# A nanobody against a strand and helix of a UPF0235 protein

Our nanobody covers a largely hydrophobic surface formed by a strand and the end of a helix, with charged residues at its rim. That surface belongs to the UPF0235 protein DKM50_10840, from an unclassified Candidatus Margulisiibacteriota bacterium. All the structures and binding effects we discuss come from a prediction model, not from the laboratory.

The target sequence: MYLEEHPSYIILNLRVMPKTHKREVAGFYNDRLKIKINAAPEGGKANKEVIAFLSEILKISKSSIEIIHGELSQNKTVKITGIDKKYAESCIVSP

The starting nanobody: DVQLVESGGGLVQPGGSLRLSCAASESFFRGGIMAWYRQGPGEQRELVAVIESESDIYYADSVKGRFTISRDNAKNMVYLLMSNLRPEDTAVYYCNRFRKGPWGQGTQVTVSS

A model of the two together, with the target as the first chain:
């Protein structure tokens, strides 16, 4: 599942497509939320843009968003604090 | 008025099946990632299933294994085959492009004994 509820945080499982024309939520791939970003695939640049894009979508601080697995991979696991699964779903799949 | 029409809803007993249809204009359908959403009484609209291609499909956990989304690109149709229906599946079901509005009237599914 792309979004997992835990007692004090949520987990967002991503498939990141770098070097695209526009940042967008672009459907799903293998039960991961597919997102497109402009940045090159180098982990530092791509990861910063992923965090910035999620901050924008979820309307939360970047400090609440942490990539915990897959920093050098297209398949990333993101920990998010301060919001629940229901709120995150409303922002992501029903904006 | 509208570029899509949902149909196929109805009253069904628990454990029953229904097949929902979504007819869309070619311009609305073409190149789109299509989705079914539902909204139960007093609930927020929630995602049910998404289809980009027959190999790129997503189901919400609550319906996985019971519902099947499909599309017919030649007819500009999207379908939702619902099996083993439960009372909690009672909702108005909406078809649309993924993450897009505006919304049609939807089709009511009621699961009740």
């Amino acid at each position: 599942m792309y979004l997992e509820e835990h007692p004090s945080y949520i987990i967002l499982n991503l498939r990141v497509m770098p070097k695209t024309h526009k940042r967008e939520v672009a459907g799903f791939y293998n039960d991961r939320l597919k997102i497109k970003i402009n940045a090159a695939p180098e982990g530092g640049k791509a990861n910063k843009e992923v965090i910035a894009f999620l901050s924008e979508i979820l309307k939360i601080s970047k400090s609440s968003i942490e990539i915990i697995h897959g920093e050098l991979s297209q398949n990333k696991t993101v920990k998010i604090t301060g919001i629940d699964k229901k709120y995150a779903e409303s922002c992501i799949v029903s904006p | 008025d509208v570029q899509l029409v949902e149909s196929g809803g109805g009253l069904v007993q628990p454990g029953g099946s229904l097949r929902l249809s979504c007819a869309a204009s070619e311009s609305f359908f073409r190149g789109g990632i299509m989705a079914w959403y539902r909204q139960g009484p007093g609930e927020q609209r929630e995602l049910v299933a998404v289809i980009e291609s027959e190999s790129d499909i997503y189901y919400a956990d609550s319906v996985k294994g019971r519902f099947t989304i499909s599309r017919d690109n030649a007819k500009n149709m999207v379908y939702l085959l619902m099996s083993n229906l439960r009372p909690e599946d009672t909702a108005v079901y909406y078809c649309n492009r993924f993450r897009k509005g505006p919304w049609g009237q939807g089709t009511q599914v009621t699961v009740s004994s």

Numbering is sequential, with no antibody scheme applied. On the target's strand, Phe28 is surrounded by binder Leu47, Val50, Tyr58 and Phe98. At the helix end, target Val93 meets binder Tyr37, Leu47, Phe98 and Arg99. Binder Glu52 and Lys64 form salt bridges with target Lys34 and Asp31, respectively.

Every substitution is in the nanobody, and each mutant is compared with its parent, the best design up to that point.

## 1. Proline 58 and leucine 98

We change tyrosine 58 to proline in CDR2 and phenylalanine 98 to leucine in CDR3. The modelled interface deteriorates sharply, leaving no reliable pose. In the parent, Tyr58 lies against target Tyr2 and Phe28, while Phe98 touches target Val25, Gly27, Phe28 and Val93. Losing both rings probably uncovers this hydrophobic patch, and proline may also distort the backbone.

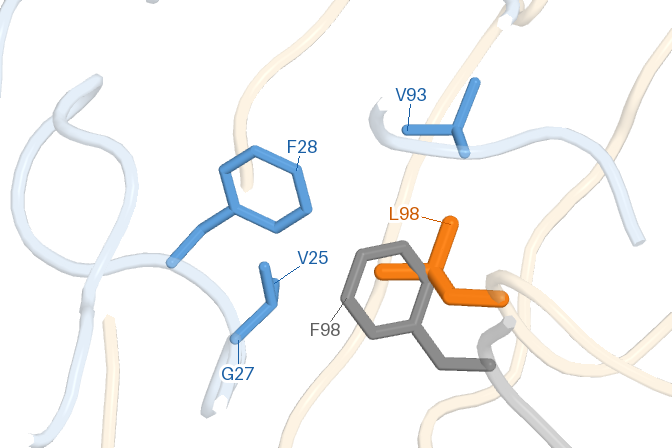
Phenylalanine 98 to leucine beside target Val25, Gly27, Phe28 and Val93, with the old side chain gray, the new one orange and the target blue. Only one of the repeated predictions is pictured each time, with dashes for its possible hydrogen bonds; the text counts only contacts that most of the models share.

## 2. Leucine 58 and tyrosine 99

With tyrosine 58 to leucine and arginine 99 to tyrosine, the modelled interface deteriorates severely and placement becomes uncertain. The parent's Arg99, in CDR3, rests on target Val25, Ile92, Val93 and Pro95 and hydrogen-bonds to the Ile92 backbone. A rigid ring may be unable to copy that flexible reach, though leucine could also be responsible.

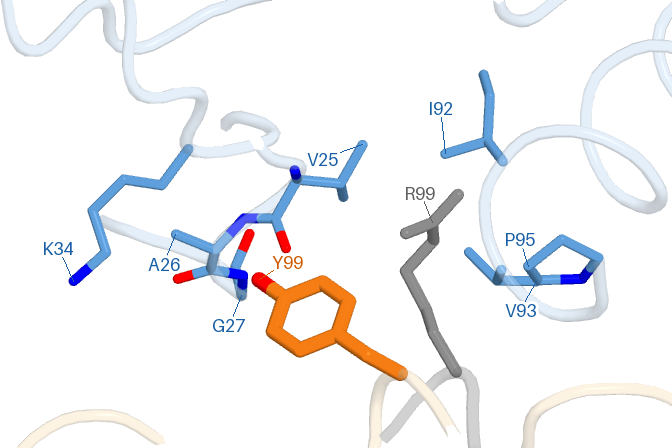
Arginine 99 to tyrosine, laid onto the parent's pose near target Val25, Ile92, Val93 and Pro95.

## 3. Leucine 98 and threonine 99

Phenylalanine 98 to leucine comes with arginine 99 to threonine, and again the modelled interface deteriorates greatly, with no dependable pose. Both new side chains are smaller, so they may fail to span target Val25 and Val93 as the originals do.

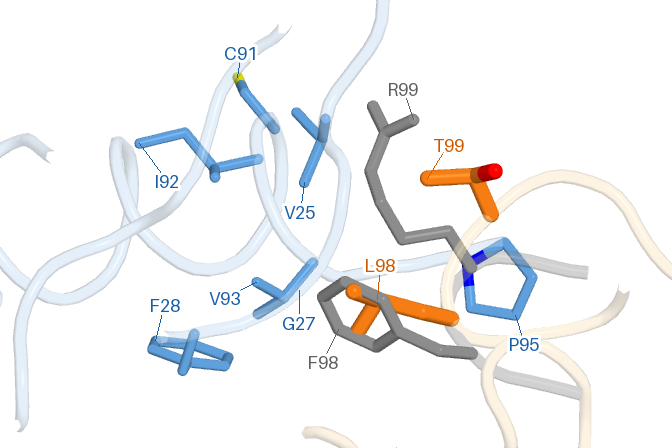
Phenylalanine 98 to leucine and arginine 99 to threonine, with target Val25, Phe28, Ile92 and Val93.

## 4. Leucines 33 and 34

In CDR1 we change isoleucine 33 to leucine and methionine 34 to leucine. The modelled interface is essentially unchanged, and we keep the parent. Ile33 packs against target Ala26, whereas leucine only grazes Ala26 and Gly27. Position 34 makes no steady contact either way. Target Pro95 trades binder Arg99 for binder Trp103, so the small shifts may balance out.

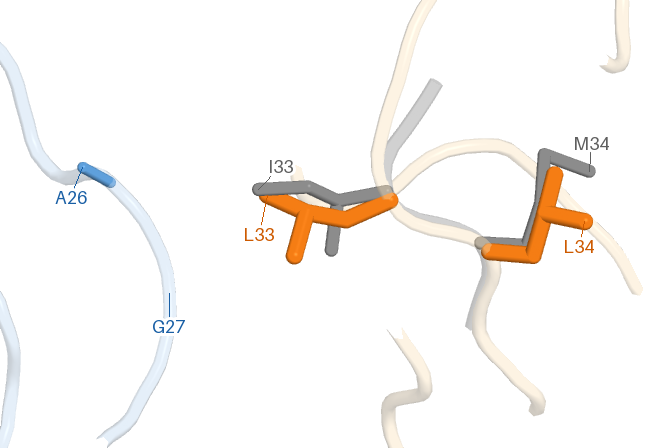
Isoleucine 33 to leucine and methionine 34 to leucine, with target Ala26 and Gly27.

## 5. Leucine 58 and arginine 98

Tyrosine 58 to leucine plus phenylalanine 98 to arginine makes the modelled interface deteriorate drastically. No trustworthy pose remains, but we can infer a cost: both rings flanking target Phe28 are gone, and a charge takes over a nonpolar site.

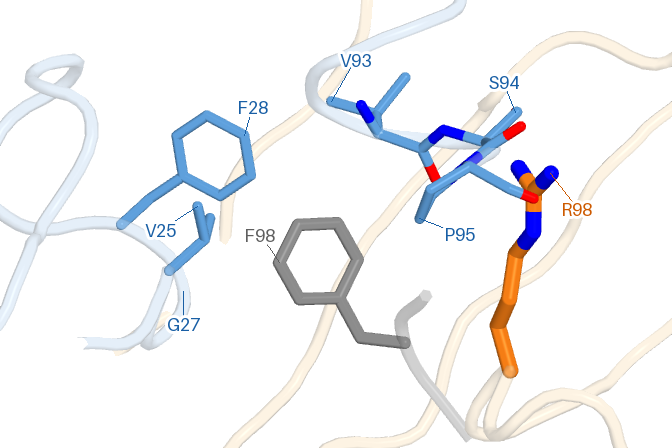
Phenylalanine 98 to arginine, overlaid on the parent's pose by target Val25, Gly27, Phe28 and Val93.

## 6. Glutamine 33 and phenylalanine 58

For isoleucine 33 to glutamine and tyrosine 58 to phenylalanine, the modelled interface deteriorates, though a pose survives. Gln33 hydrogen-bonds to the backbone of target Ala26 and touches Gly27. Phe58 still meets target Tyr2 and Phe28, so that packing needs no hydroxyl. However, binder Lys64 loses its salt bridge to target Asp31, and binder Arg99 leaves target Pro95. Those losses may outweigh the new bond.

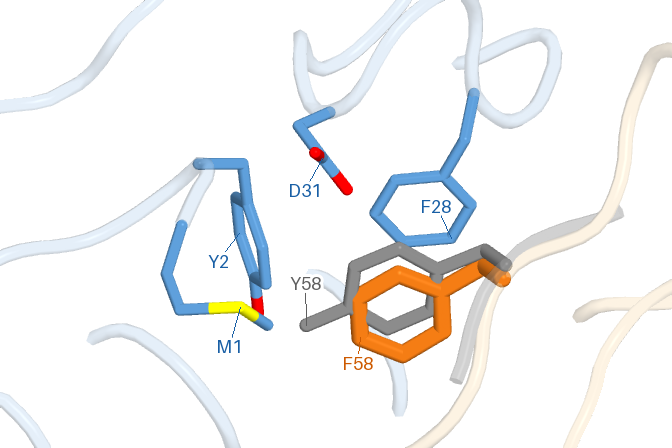
Tyrosine 58 to phenylalanine among target Met1, Tyr2, Phe28 and Asp31.

## 7. Glutamate 58 and tyrosine 99

Next come tyrosine 58 to glutamate and arginine 99 to tyrosine. The modelled interface deteriorates heavily, and the binder cannot be placed with confidence. A carboxylate is presumably a poor partner for target Tyr2 and Phe28, and the arginine that bonds to target Ile92 is missing too.

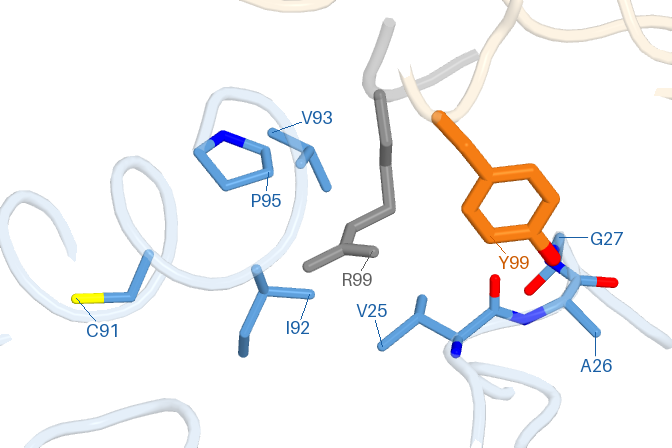
Arginine 99 to tyrosine, set on the parent's pose beside target Val25, Ile92, Val93 and Pro95.

## 8. Leucine 98 and lysine 99

When we change phenylalanine 98 to leucine and arginine 99 to lysine, the modelled interface deteriorates but keeps a pose. Of their former target partners, Leu98 retains only Val93 and Lys99 only Val25. The hydrogen bond to target Ile92 disappears, so positive charge alone does not preserve it here. Binder Ile33 gains target Gly27, and binder Tyr37 and Trp103 gain target Pro95, apparently without making up the loss.

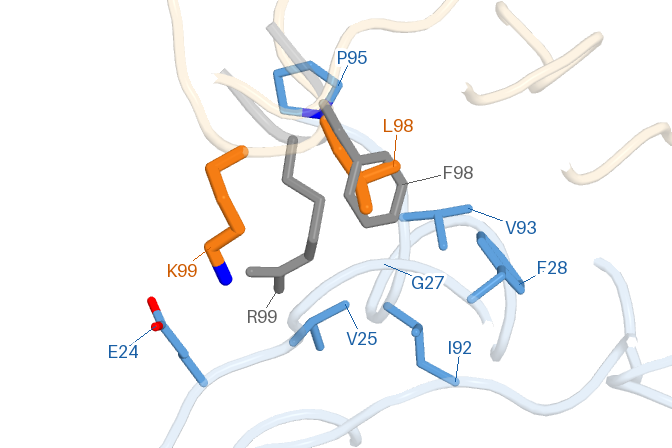
Arginine 99 to lysine and phenylalanine 98 to leucine, with target Val25, Phe28, Ile92 and Val93.

## 9. Methionine 98 and isoleucine 99

Under phenylalanine 98 to methionine and arginine 99 to isoleucine, the modelled interface deteriorates steeply and loses its defined pose. Hydrophobicity seems insufficient: methionine lacks a flat face for the target's strand, and isoleucine's side chain cannot hydrogen-bond to target Ile92.

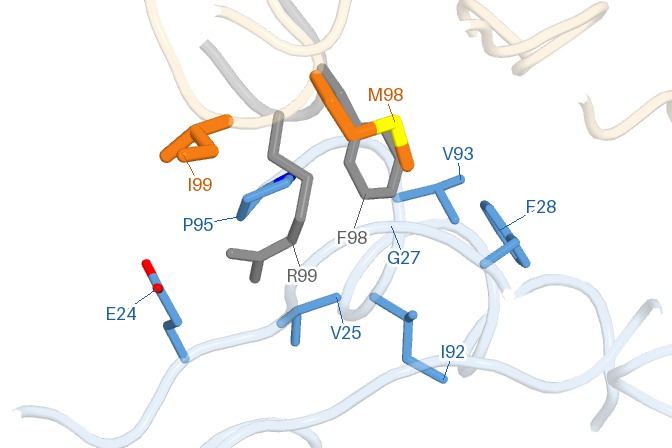
Arginine 99 to isoleucine and phenylalanine 98 to methionine, laid onto the parent's pose near target Val25, Phe28 and Val93.

## 10. Isoleucine 50 and tyrosine 98

We try valine 50 to isoleucine in CDR2 with phenylalanine 98 to tyrosine. The modelled interface deteriorates sharply, with no credible pose. These substitutions add just a methyl and a hydroxyl, but both original residues touch target Phe28, suggesting little spare room there.

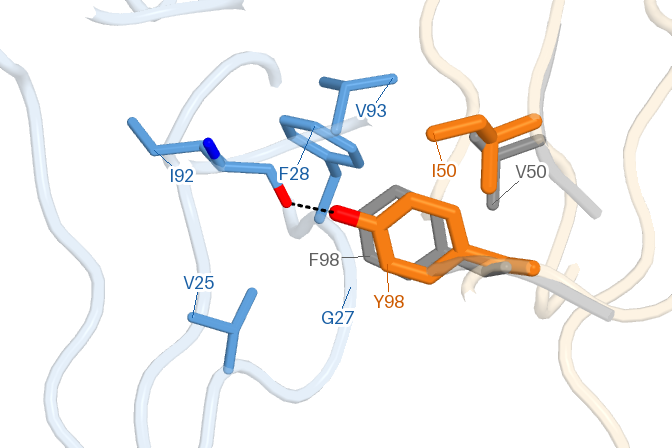
Phenylalanine 98 to tyrosine and valine 50 to isoleucine, around target Val25, Phe28 and Val93.

## 11. Leucine 33 and isoleucine 58

Combining isoleucine 33 to leucine with tyrosine 58 to isoleucine, we see the modelled interface deteriorate severely and the pose become unreliable. Leu33 is tolerated in mutant 4, so suspicion falls on position 58, where a short, branched chain may not cover target Tyr2 and Phe28.

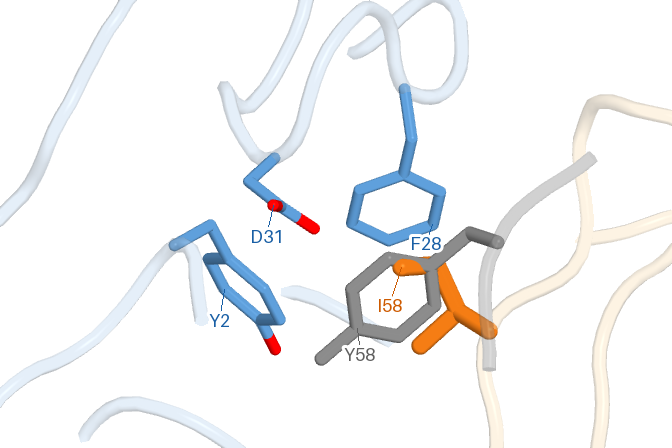
Tyrosine 58 to isoleucine beside target Tyr2, Phe28 and Asp31.

## 12. Tryptophan 58 and lysine 99

This mutant carries tyrosine 58 to tryptophan and arginine 99 to lysine. Its modelled interface deteriorates greatly, and placement is doubtful. Tryptophan may be too bulky beside target Tyr2 and Phe28, while Lys99 may again miss the bond to target Ile92.

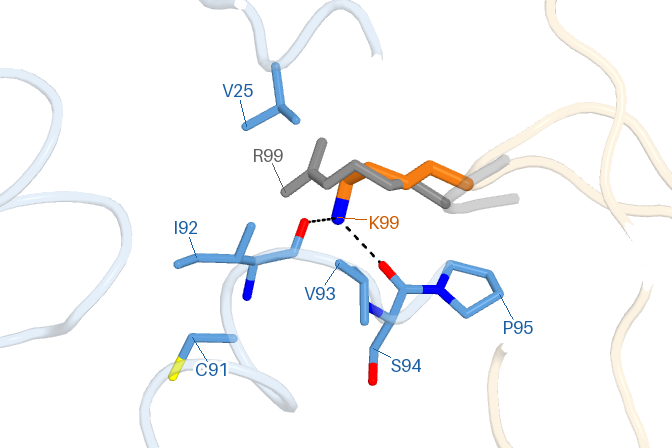
Arginine 99 to lysine near target Val25, Ile92, Val93 and Pro95.

## 13. Tyrosine 50 and arginine 98

After valine 50 to tyrosine and phenylalanine 98 to arginine, the modelled interface deteriorates drastically, leaving no convincing pose. Added bulk and added charge would both land beside target Phe28, and either could disrupt the parent's nonpolar packing.

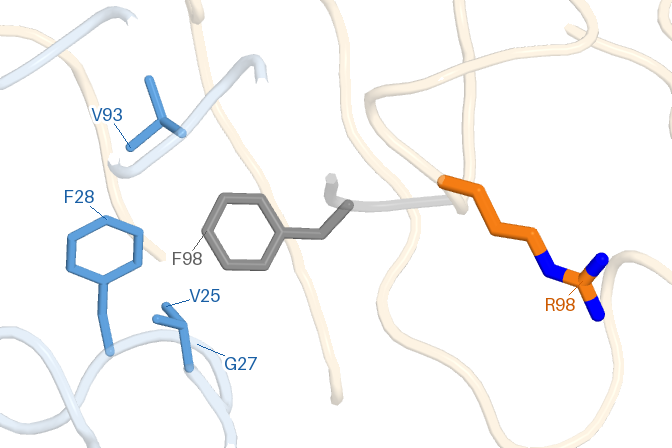
Phenylalanine 98 to arginine, superimposed on the parent's pose with target Val25, Gly27, Phe28 and Val93.

## 14. Alanine 50 and lysine 58

Here we make valine 50 to alanine and tyrosine 58 to lysine. The modelled interface deteriorates heavily, with no settled pose. Alanine may leave a gap against target Phe28, and lysine offers no ring to replace Tyr58 there.

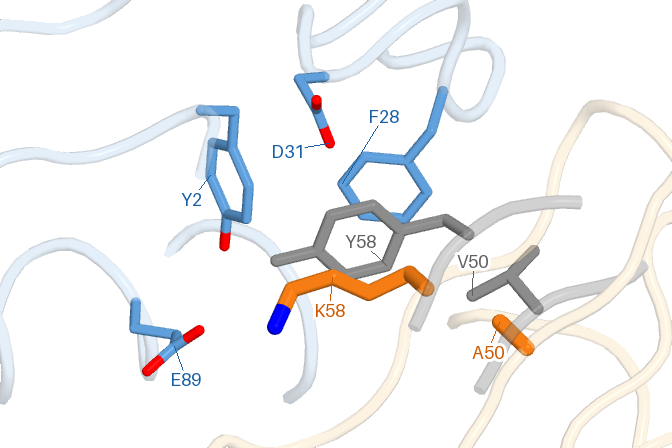
Tyrosine 58 to lysine and valine 50 to alanine, with target Tyr2, Phe28 and Asp31.

## 15. Alanine 32 and asparagine 53

With glycine 32 to alanine in CDR1 and serine 53 to asparagine in CDR2, the modelled interface improves, and this mutant becomes the parent. Neither position steadily touches the target before or after, so contacts do not explain the gain. Alanine might stiffen its loop, but we cannot separate the two substitutions.

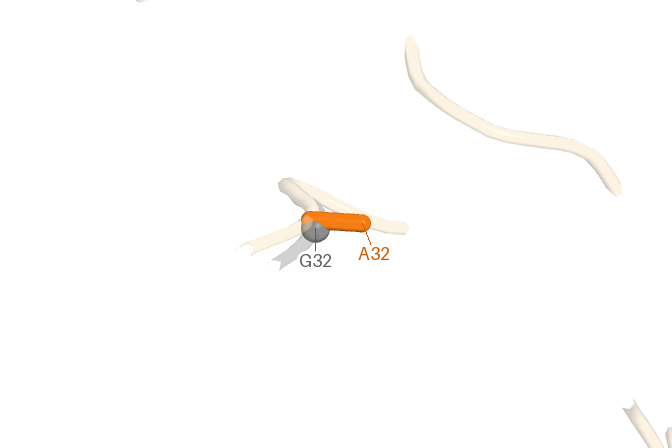
Glycine 32 to alanine, with no target residue near enough to draw.

## 16. Arginine 58 and tyrosine 99

On the new parent, tyrosine 58 to arginine and arginine 99 to tyrosine make the modelled interface deteriorate steeply. The pose is uncertain. Swapping these side chains probably mismatches both, taking the ring from target Tyr2 and Phe28 and the long donor from target Ile92.

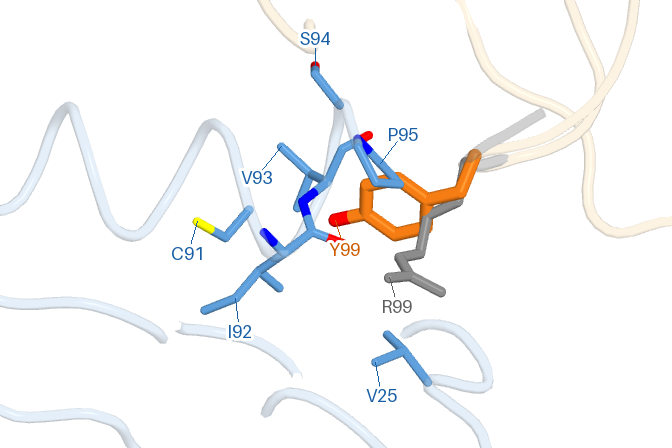
Arginine 99 to tyrosine, placed on the parent's pose near target Val25, Ile92 and Val93.

## 17. Tryptophans 98 and 99

We introduce phenylalanine 98 to tryptophan and arginine 99 to tryptophan. The modelled interface deteriorates severely, without a reliable pose. Adjacent indoles may simply not fit where the parent's side chains meet target Val25 and Val93.

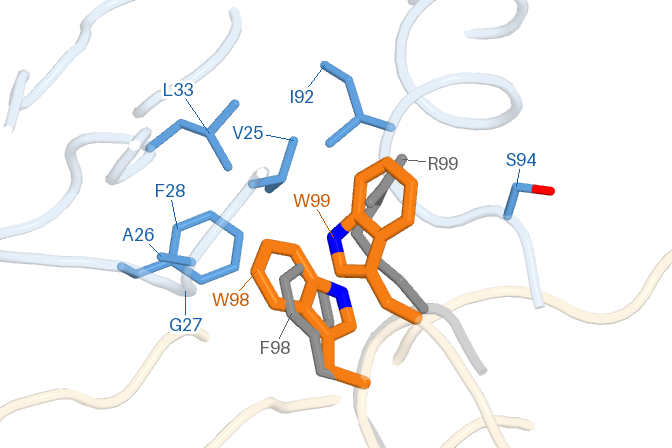
Phenylalanine 98 to tryptophan and arginine 99 to tryptophan, with target Val25, Phe28 and Ile92.

## 18. Asparagine 56 and arginine 101

Given aspartate 56 to asparagine in CDR2 and glycine 101 to arginine in CDR3, the modelled interface improves, and we carry both forward. Asp56 brushes target Phe28, Tyr29 and Lys34, while neutral Asn56 brushes only the aromatic pair. Gly101 has no steady contact, but Arg101 hydrogen-bonds to the backbone of target Pro95. That bond plausibly helps, although neither substitution is tested alone.

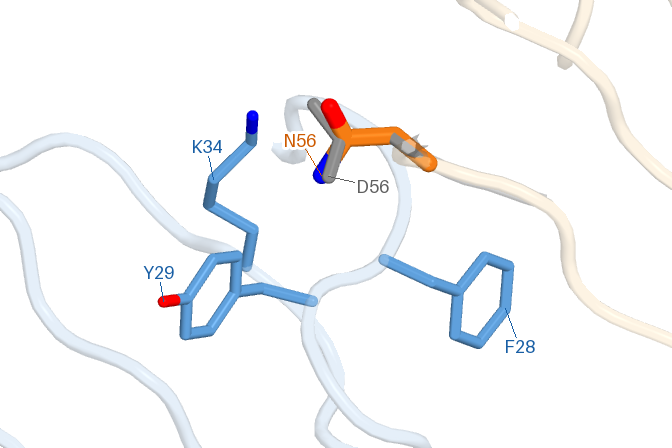
Aspartate 56 to asparagine beside target Phe28, Tyr29 and Lys34.

## 19. Glutamate 58 and methionine 99

Tyrosine 58 to glutamate joins arginine 99 to methionine, and the modelled interface deteriorates sharply, so the parent stays. No dependable pose emerges. Methionine has length but no side-chain donor for target Ile92, and glutamate likely suits target Tyr2 and Phe28 poorly.

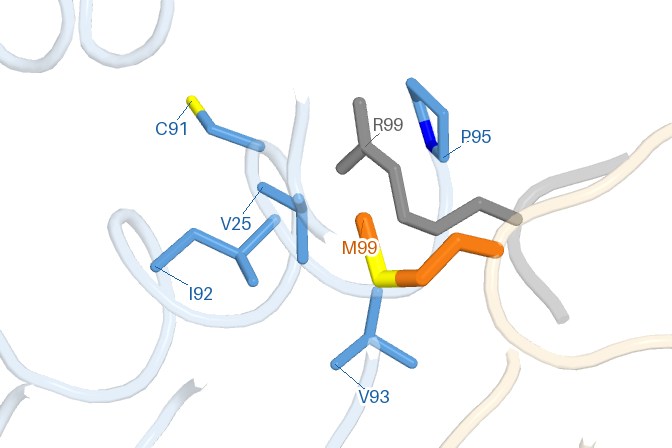
Arginine 99 to methionine near target Val25, Ile92, Val93 and Pro95.

## What this target wants

The best design is mutant 18, carrying Ala32, Asn53, Asn56 and Arg101. Its predicted interface is confident and greatly improved over the start.

Its sequence: DVQLVESGGGLVQPGGSLRLSCAASESFFRGAIMAWYRQGPGEQRELVAVIENESNIYYADSVKGRFTISRDNAKNMVYLLMSNLRPEDTAVYYCNRFRKRPWGQGTQVTVSS

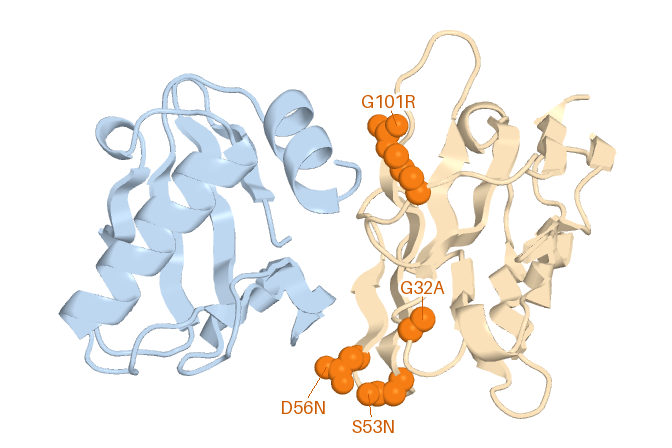
The final complex, with the target pale blue, the binder pale orange and side chains that differ from the start as orange spheres.

The predictions favor a closely fitted nonpolar core over target Phe28 and Val93: binder Leu47, a compact valine at 50, tyrosine at 58 and phenylalanine at 98. They also favor arginine at 99, which combines packing with a hydrogen bond to the target's Ile92 backbone. Around this core, the best design keeps binder Ile33 on target Ala26, binder Tyr37 bonded to the backbone of target Val93, and the salt bridges from binder Glu52 and Lys64. Binder Arg101 adds a bond to target Pro95, at the very end of the modelled chain.

Every mutant that alters position 50, 58, 98 or 99 fares worse, although paired substitutions leave individual blame uncertain. The predictions therefore argue against adding charge, adding bulk or removing rings around target Phe28, and against replacing binder Arg99. They favor keeping that core and making changes at its edges and in the neighboring loop positions.